# Side-chain replacements in an antibody Fv against an Elstera cupin

The site considered here, on the (S)-ureidoglycine aminohydrolase cupin domain-containing protein from Elstera, mixes acidic, basic and nonpolar side chains across neighbouring strands and loops. A binder must cover this surface while compensating for the water it strips from charged groups.

Target sequence: MSLPFLLDYRARGEESAPANPLRGSPITRVANQYVGANGHFFCGIWESTPGAWEVNYTEEEMCVLLAGKVRLIHRNGETREFKAGDAFIIPAGFVGVWETVETVRKLYAVAEA

Starting Fv: VH: EVQLVESGGGLVQPGGSLRLSCAASGYTLEYSAINWVRQAPGKGLEWVGDIFPAIGLTNYNQNFKDRFTISRDKSKNTAYLQMNSLRAEDTAVYYCARFEIDDDRKKIDAYWGQGTLVTVSS VL: DIQMTQSPSSLSASVGDRVTITCRASESVSDNYGNRLNWFQQKPGKAPKLLIYSGSNLQSGVPSRFSGSGSGTDFTLTISSLQPEDFATYYCHQINDDSWAFGQGTKVEIK

Here is the predicted structure of the unmutated complex.
């Protein structure tokens, strides 16, 4: 069916954690609510408590922070902070560290090649 | 206080091998890449390569890719430069360096070690 | 594979002179986030010292007589009134996702 789809901001997803965090003991949750027809587009709600771990993006991600603060540290040392109300892109090829500074709630859209 | 200290330099014959170390202190090695940079006597700076210690991902200047290998030991907070098939033109001071640009927190710095001299001579 | 070309390779100047050093990149080092070009000063026997980051921003503790300008492929380091401690070699430096590149250096010597 090709009707518009309403995302549920109150959904709580399955709990997980990074295996070897660089800092803290972060707990994450992901409620992936929509998958595009070709299986390469994902949207949902993601949460994280404070902590830091390595990331290696092979996909494009659009993020809207609903709550919290995050620091994204590129492997080359370039760093950006984002807070509630910000929208930003994590481009394919980003290698570095995700640091949840204050508990994050994030709306995301992910596009795989 | 963040410090980077190179060691392992010395005199080696052409065709020989040498392993350099870059020990980090006052900072966890895993957050950003450690770069190796060399400088031949009277010459400019030349980037050799780097390693992102969190996942062991390396990048190399194409001129060195076949002879030099960068690695790390996370438990020792140390990166390594393994140099093989050394030539006279590899004679240089070898630095390790880390770069940080965090404009939001005003943490901008380039951290360099003191360098270690490698001499390749018969 | 970005090539960085500095001009001049060396220069002689007197205390008080205005000194201009240029750096040209083989492709643009500018994007939506700014200029990925830095300037380092190096004195003999010492490691390089950061002067200017992101094209034009003065590093903390660096005298205001140093300035950086430019965008795209063409960048300039200016010393407005040369001081005795400024006789050194200057390098432009490019950083990207997976590599560094340096210009060949510009040696500033006392006249």
């Amino acid at each position: 069916m090709s009707l518009p789809f309403l995302l549920d901001y109150r959904a709580r997803g399955e709990e997980s954690a990074p295996a070897n965090p660089l800092r803290g003991s972060p707990i994450t949750r992901v409620a992936n609510q929509y998958v595009g027809a070709n299986g390469h587009f994902f949207c949902g709600i993601w949460e994280s408590t404070p902590g830091a771990w390595e990331v290696n993006y092979t996909e494009e991600e659009m993020c809207v922070l609903l709550a919290g603060k995050v620091r994204l540290i590129h492997r080359n040392g370039e760093t950006r902070e984002f807070k509630a109300g910000d929208a930003f892109i994590i481009p394919a090829g980003f290698v570095g560290v995700w640091e949840t500074v204050e508990t994050v709630r994030k709306l995301y859209a992910v596009a795989e090649a | 206080e963040v410090q980077l200290v190179e060691s392992g330099g010395g005199l080696v014959q052409p065709g020989g091998s040498l392993r350099l170390s870059c020990a980090a202190s006052g900072y966890t090695l895993e957050y950003s890449a450690i770069n190796w940079v060399r400088q031949a006597p009277g010459k400019g700076l030349e980037w050799v390569g780097d390693i992102f210690p969190a996942i062991g991902l390396t990048n190399y200047n194409q001129n060195f890719k076949d002879r030099f290998t960068i690695s790390r030991d996370k438990s020792k907070n140390t990166a390594y430069l393994q140099m093989n098939s050394l030539r006279a033109e590899d004679t240089a001071v070898y630095y390790c360096a880390r770069f940080e640009i965090d404009d939001d927190r005003k943490k901008i710095d380039a951290y360099w070690g003191q360098g270690t001299l490698v001499t390749v001579s018969s | 594979d970005i090539q960085m070309t500095q001009s001049p390779s060396s220069l002689s100047a007197s205390v008080g002179d205005r000194v201009t050093i240029t750096c040209r990149a083989s492709e643009s080092v500018s994007d939506n986030y700014g200029n990925r070009l830095n300037w380092f000063q190096q004195k003999p026997g010492k490691a390089p010292k950061l002067l200017i980051y992101s094209g034009s921003n003065l590093q903390s503790g660096v005298p205001s007589r140093f300035s950086g300008s430019g965008s795209g492929t063409d960048f300039t380091l200016t010393i407005s009134s040369l001081q005795p401690e400024d006789f050194a070699t200057y390098y432009c430096h490019q950083i990207n996702d997976d590599s560094w590149a340096f210009g060949q250096g510009t040696k500033v010597e006392i006249k």

All structures, and every gain, loss or unchanged outcome, are computed estimates rather than measurements. Numbering is sequential along each chain. Binder residues are labelled VH or VL, and unlabelled residues belong to the target. Each variant derives from the running best and is compared with it.

## VH S32R and VL R36L

VH S32 grazes R75 and G77, while VL R36 forms a salt bridge with E78. Replacing both makes predicted binding much weaker. No reliable complex emerges, so the cause is uncertain: leucine cannot pair with E78, and arginine may be too large for the serine's space.

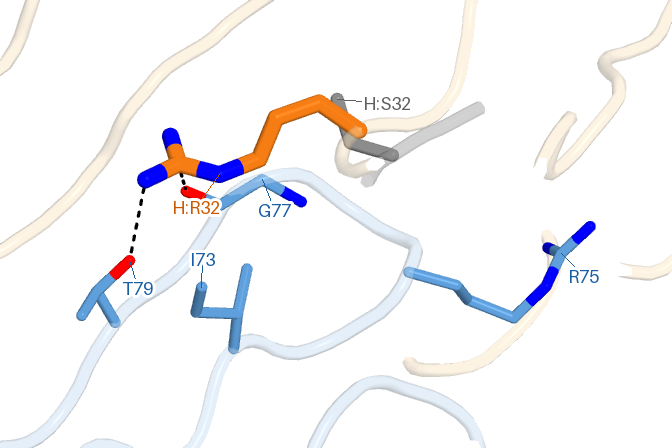
VH S32R near I73, R75, G77 and T79, with the old side chain gray, the new one orange and target residues blue. Dashes in these pictures mark polar contacts in a single prediction; the text goes by what most predictions agree on, which may be fewer bonds.

## VH I101Y and VL D97E

VH I101 makes main-chain hydrogen bonds with G77 and T79, and VL D97 both rests against and hydrogen-bonds to H74. The pair improves predicted affinity and becomes the running best. The hydrogen bonds persist, VL E97 gives up the packing, and VH Y101 now lies against E78. This added surface may help, although neither replacement is tested alone.

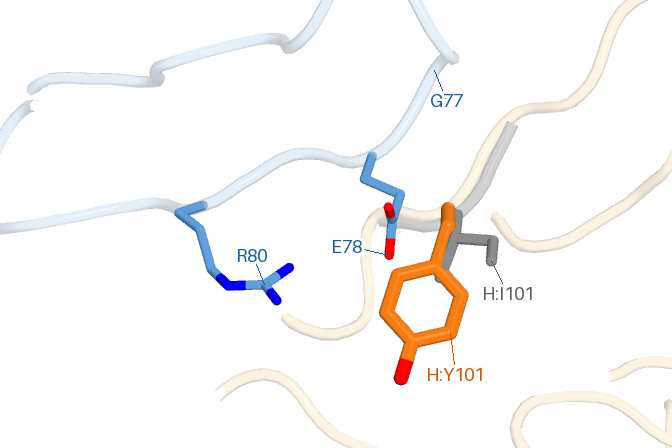
VH I101Y beside G77, E78 and R80.

## VH E100Q and VH D102Y

VH E100 only brushes G77, whereas VH D102 pairs with R71 and lies against T79. Introduced together, the replacements are a large predicted setback. VH Q100 remains peripheral, and VH Y102 forfeits the salt bridge and scarcely reaches T79. Hydrogen bonds from VH L57 to R75 and VH D104 to E81 also disappear, suggesting a disturbance beyond the replaced residues.

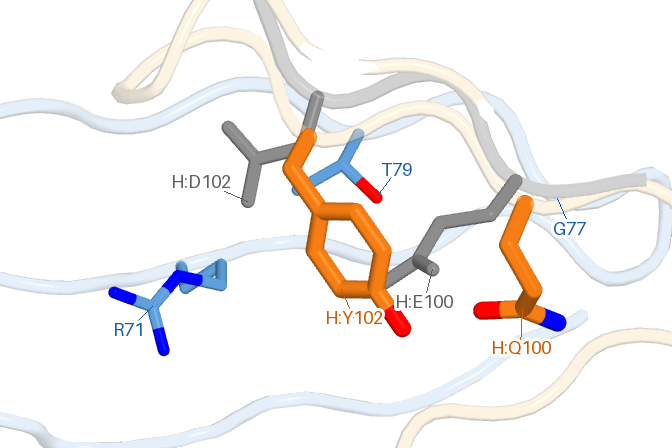
VH D102Y and VH E100Q with R71, G77 and T79.

## VH F99L, VH Y101K and VL D98S

VH Y101 covers E78 and bonds to the backbone of G77 and T79. VH F99 lightly touches N76 and G77, as VL D98 does R75. The computed verdict is a large loss. The new residues keep those contacts and VH D103 gains a salt bridge with R80, but polar links to R23, R75 and R71 vanish elsewhere. The local contacts do not explain the result.

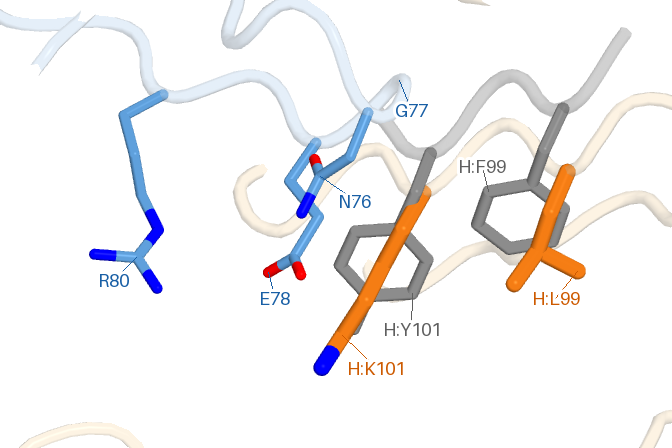
VH Y101K and VH F99L with N76, G77, E78 and R80.

## VH F52L, VH R105S and VL Y33I

VH F52 sits against R75, V95 and G96, VH R105 meets the like-charged R71, and VL Y33 skims R80. These replacements make modelled binding much weaker, and the Fv cannot be placed with confidence. Loss of the broad VH F52 ring is a plausible cause, though not an isolated one.

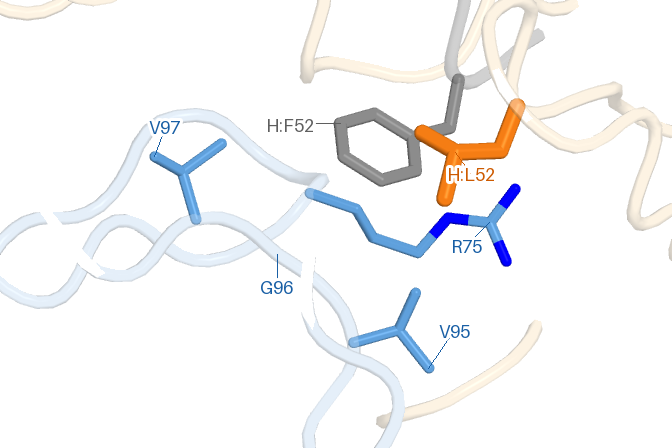
VH F52L near R75, V95, G96 and V97.

## VH Y31F, VH I34V and VH P53F

VH Y31 contacts L22, R23 and I73 and hydrogen-bonds to R23; the other two residues have no persistent target contact. The combination improves computed affinity and is carried forward.

Lacking the hydroxyl, VH F31 loses the hydrogen bond but extends its packing to V97, while VH E30 forms a salt bridge with R23. VH F52 trades V95 for I73, VH A33 settles against N76, and main-chain bonds from VH A33 to R75 and VH Y101 to G77 lapse. Better nonpolar coverage may account for the gain, possibly aided by reshaping from the two non-contacting replacements.

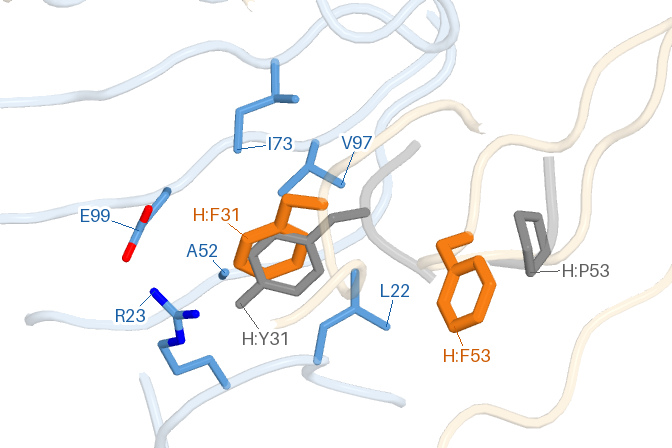
VH Y31F and VH P53F with L22, R23, A52, I73, V97 and E99.

## VH A33Y, VH F52D and VH D104K

VH A33 abuts N76, VH F52 covers I73, R75, G96 and V97, and VH D104 hydrogen-bonds to the E81 backbone. In this binder, the three replacements are a severe predicted setback, leaving no dependable structure. Tyrosine may crowd the target loop, and aspartate would be costly to bury against nonpolar side chains.

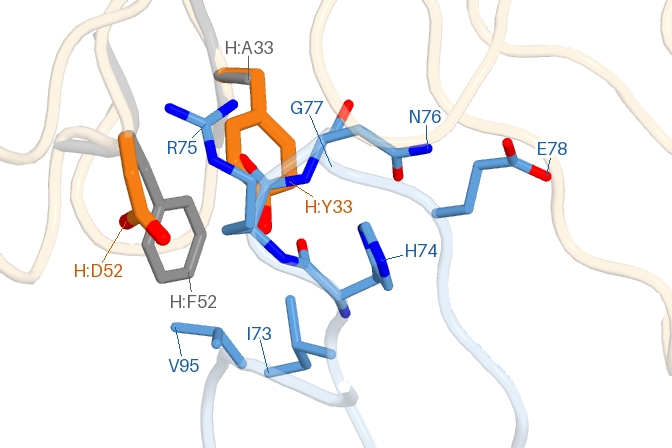
VH F52D and VH A33Y, laid onto the earlier design's pose, with I73, H74, R75, N76, G77, E78 and V95.

## VH A33G and VH L57V

VH A33 rests on N76, while VH L57 lies along R75 and hydrogen-bonds to it through its own backbone. The modelled verdict is a heavy loss. VH G33 only grazes R75 and G77, and VH V57 hardly meets R75. Both smaller residues probably loosen the fit around this loop.

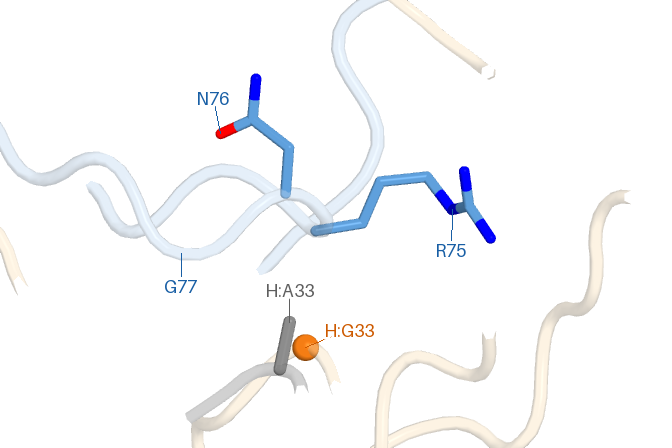
VH A33G beside R75, N76 and G77.

## VH E30L and VL I95H

VH E30 pairs with R23, and VL I95 skirts N76 and E78. Replacing them makes predicted binding weaker. VL H95 gains a hydrogen bond to E78, but VH L30 cannot sustain the salt bridge, and R75 loses its polar links to VH D50 and VH L57. The new bond apparently fails to compensate.

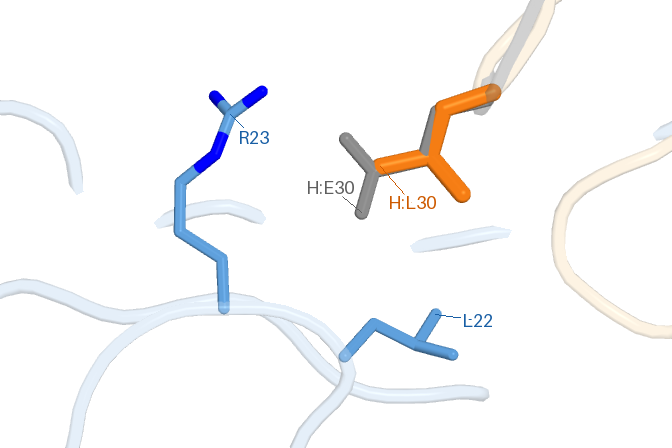
VH E30L beside L22 and R23.

## VH F99L, VH Y101I and VL E97K

VH F99 brushes G77, VH Y101 contacts E78 and the T79 backbone, and VL E97 hydrogen-bonds to H74. The variant leaves predicted affinity about as it is and is not retained. VH L99 stays marginal, and VH I101 preserves the tyrosine's contacts. VL K97 loses H74 but takes over a backbone hydrogen bond to N76 from VL N96. These exchanges seem roughly to balance.

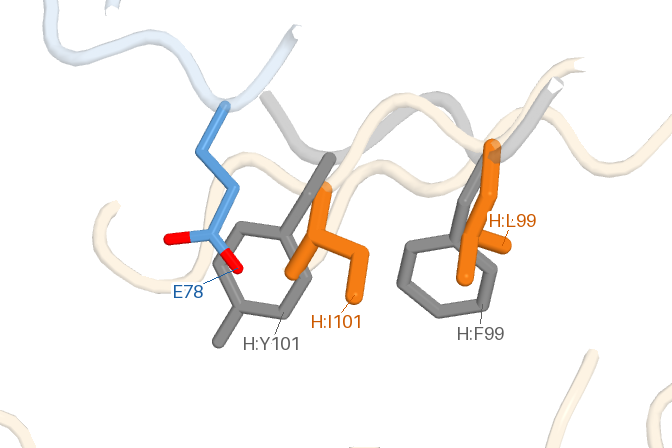
VH Y101I and VH F99L with E78.

## VH L57A, VL Y33R and VL I95Y

VH L57 holds R75 by packing and a backbone bond. VL Y33 has only glancing contact with R80 and P91, as does VL I95 with N76 and E78. Once introduced, the replacements are a setback for modelled binding.

VL Y95 packs against N76 and E78 and hydrogen-bonds to the latter, and VL R33 pairs with E78 but approaches R80. VH A57 keeps only the backbone bond, while VH A33 leaves N76 and VH F52 leaves I73. Lost packing and charge repulsion may outweigh the new polar contacts.

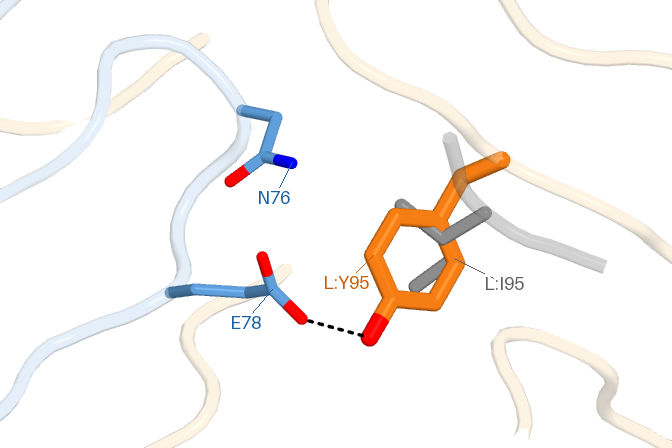
VL I95Y beside N76 and E78.

## VH T58W, VH F99L and VH A110S

VH T58 skims R75, VH F99 skims G77, and VH A110 has no lasting contact. The computed verdict is a gain, and this variant becomes the running best. VH W58 still scarcely touches R75, and the other two make no steady contact, although VL E97 now packs against H74. Direct contacts explain little, so the benefit may lie in how the binder's loops are supported.

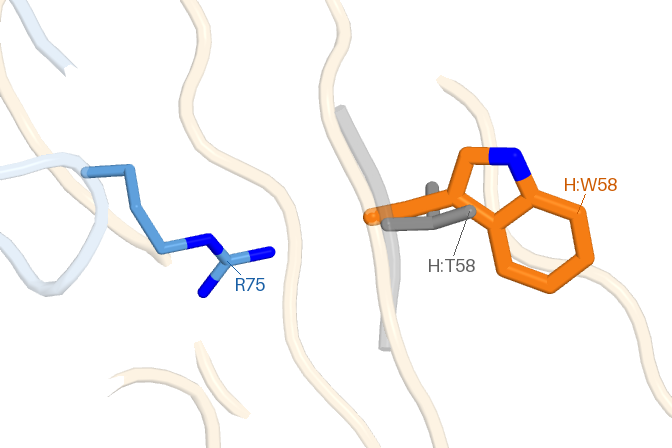
VH T58W near R75.

## VH F52Q, VH L57P and VH D104N

VH F52 spans I73, R75, G96 and V97, VH L57 flanks R75, and VH D104 sits near the like-charged E81. The replacements make expected binding weaker. VH N104 removes the repulsion, but VH Q52 packs only against R75, VH P57 retains only its backbone bond, and the VH D50 salt bridge to R75 breaks. A poorer enclosure of R75 and its nonpolar neighbours is the likely cost.

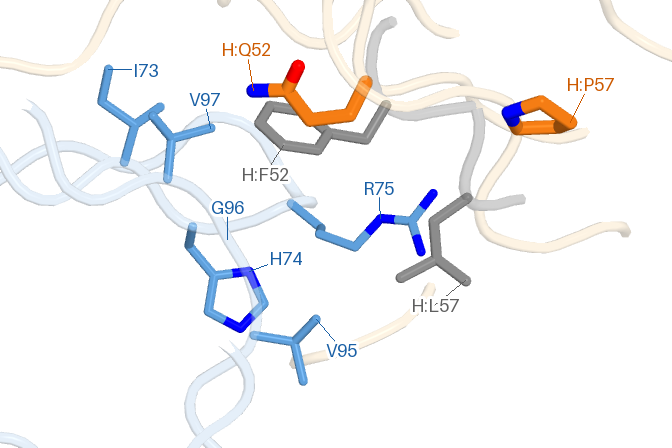
VH F52Q and VH L57P with I73, H74, R75, V95, G96 and V97.

## VH A54S and VH W58T

VH A54 lies at the edge of L22 and V97, and VH W58 at the edge of R75. This pair weakens predicted affinity. VH S54 moves against L22, VH T58 remains peripheral, and VL D98 loses its packing against R75. Either a hydroxyl beside nonpolar residues or the removal of tryptophan could be responsible.

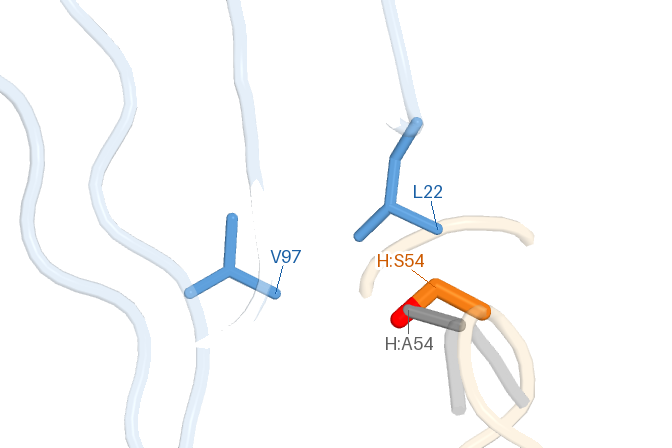
VH A54S beside L22 and V97.

## VH A54S and VH D102Y

VH A54 again borders L22 and V97, while VH D102 has no stable target contact in the running best. Together, the replacements are a predicted setback. Neither new residue gains contacts, VH D103 loses its hydrogen bond to the E81 backbone, and VL D98 no longer packs against R75. VH A54S now features in two losses, which suggests a cost without isolating it.

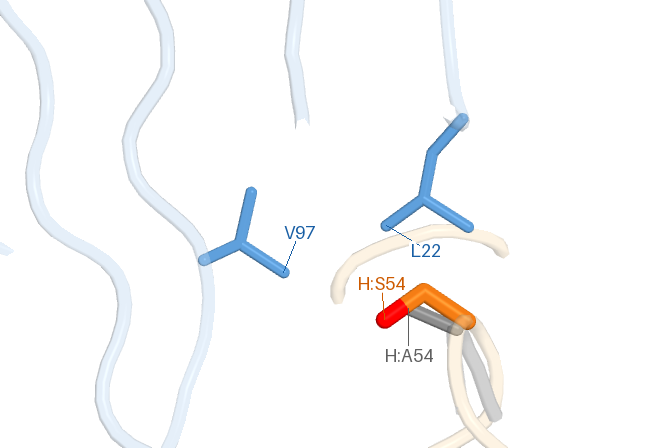
VH A54S in this variant, with L22 and V97.

## VH F52M, VL Y33P and VL D98N

VH F52 covers I73, R75, G96 and V97, VL D98 leans on R75, and VL Y33 grazes R80 and P91. The modelled verdict is a loss. VH M52 keeps I73 and R75 but not G96 or V97, both new VL residues touch the target only faintly, and the bond from VL E97 to H74 disappears. A flexible methionine probably covers this patch less well than a flat ring.

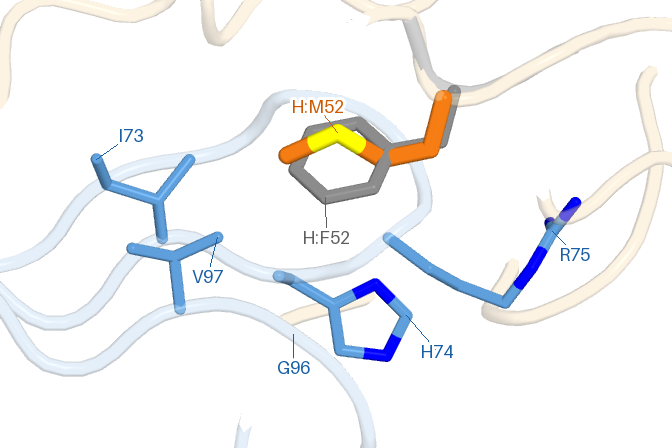
VH F52M with I73, H74, R75, G96 and V97.

## The resulting design and what the target favors

The overall best carries VH Y31F, I34V, P53F, T58W, F99L, I101Y and A110S, together with VL D97E. It is predicted to bind far better than the starting Fv, and its interface is modelled with confidence.

Final sequence: VH: EVQLVESGGGLVQPGGSLRLSCAASGYTLEFSAVNWVRQAPGKGLEWVGDIFFAIGLWNYNQNFKDRFTISRDKSKNTAYLQMNSLRAEDTAVYYCARLEYDDDRKKIDSYWGQGTLVTVSS VL: DIQMTQSPSSLSASVGDRVTITCRASESVSDNYGNRLNWFQQKPGKAPKLLIYSGSNLQSGVPSRFSGSGSGTDFTLTISSLQPEDFATYYCHQINEDSWAFGQGTKVEIK

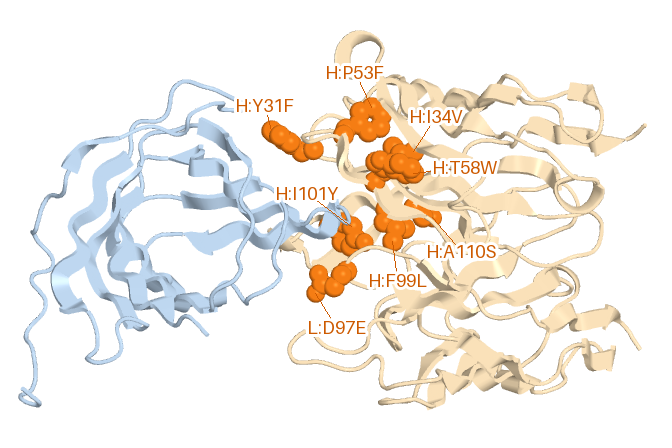
The final complex, with the target pale blue, the binder pale orange and side chains that differ from the start as orange spheres.

Because every variant combines replacements, preferences at single positions remain inferences. The predictions favor nonpolar aromatic rings at VH 31 and VH 52, which together cover L22, I73, G96 and V97. They also favor a close fit around R75 and N76, with an acid at VH 50, leucine at VH 57 and alanine at VH 33.

Around this core, the favored arrangement pairs VH E30 with R23 and VL R36 with E78, while VL E97 hydrogen-bonds to H74 and VH D103 to the E81 backbone. VH 101 appears to accept tyrosine or isoleucine against E78, and tryptophan at VH 58 may help indirectly.

The predictions argue against replacing VH F52, since variants with leucine, aspartate, glutamine or methionine there all fare worse. They likewise disfavor resizing VH A33, shortening VH L57, placing serine at VH 54, or exchanging salt-bridge partners for nonpolar residues. Extra polar contacts at the rim are not expected to make up for a looser core.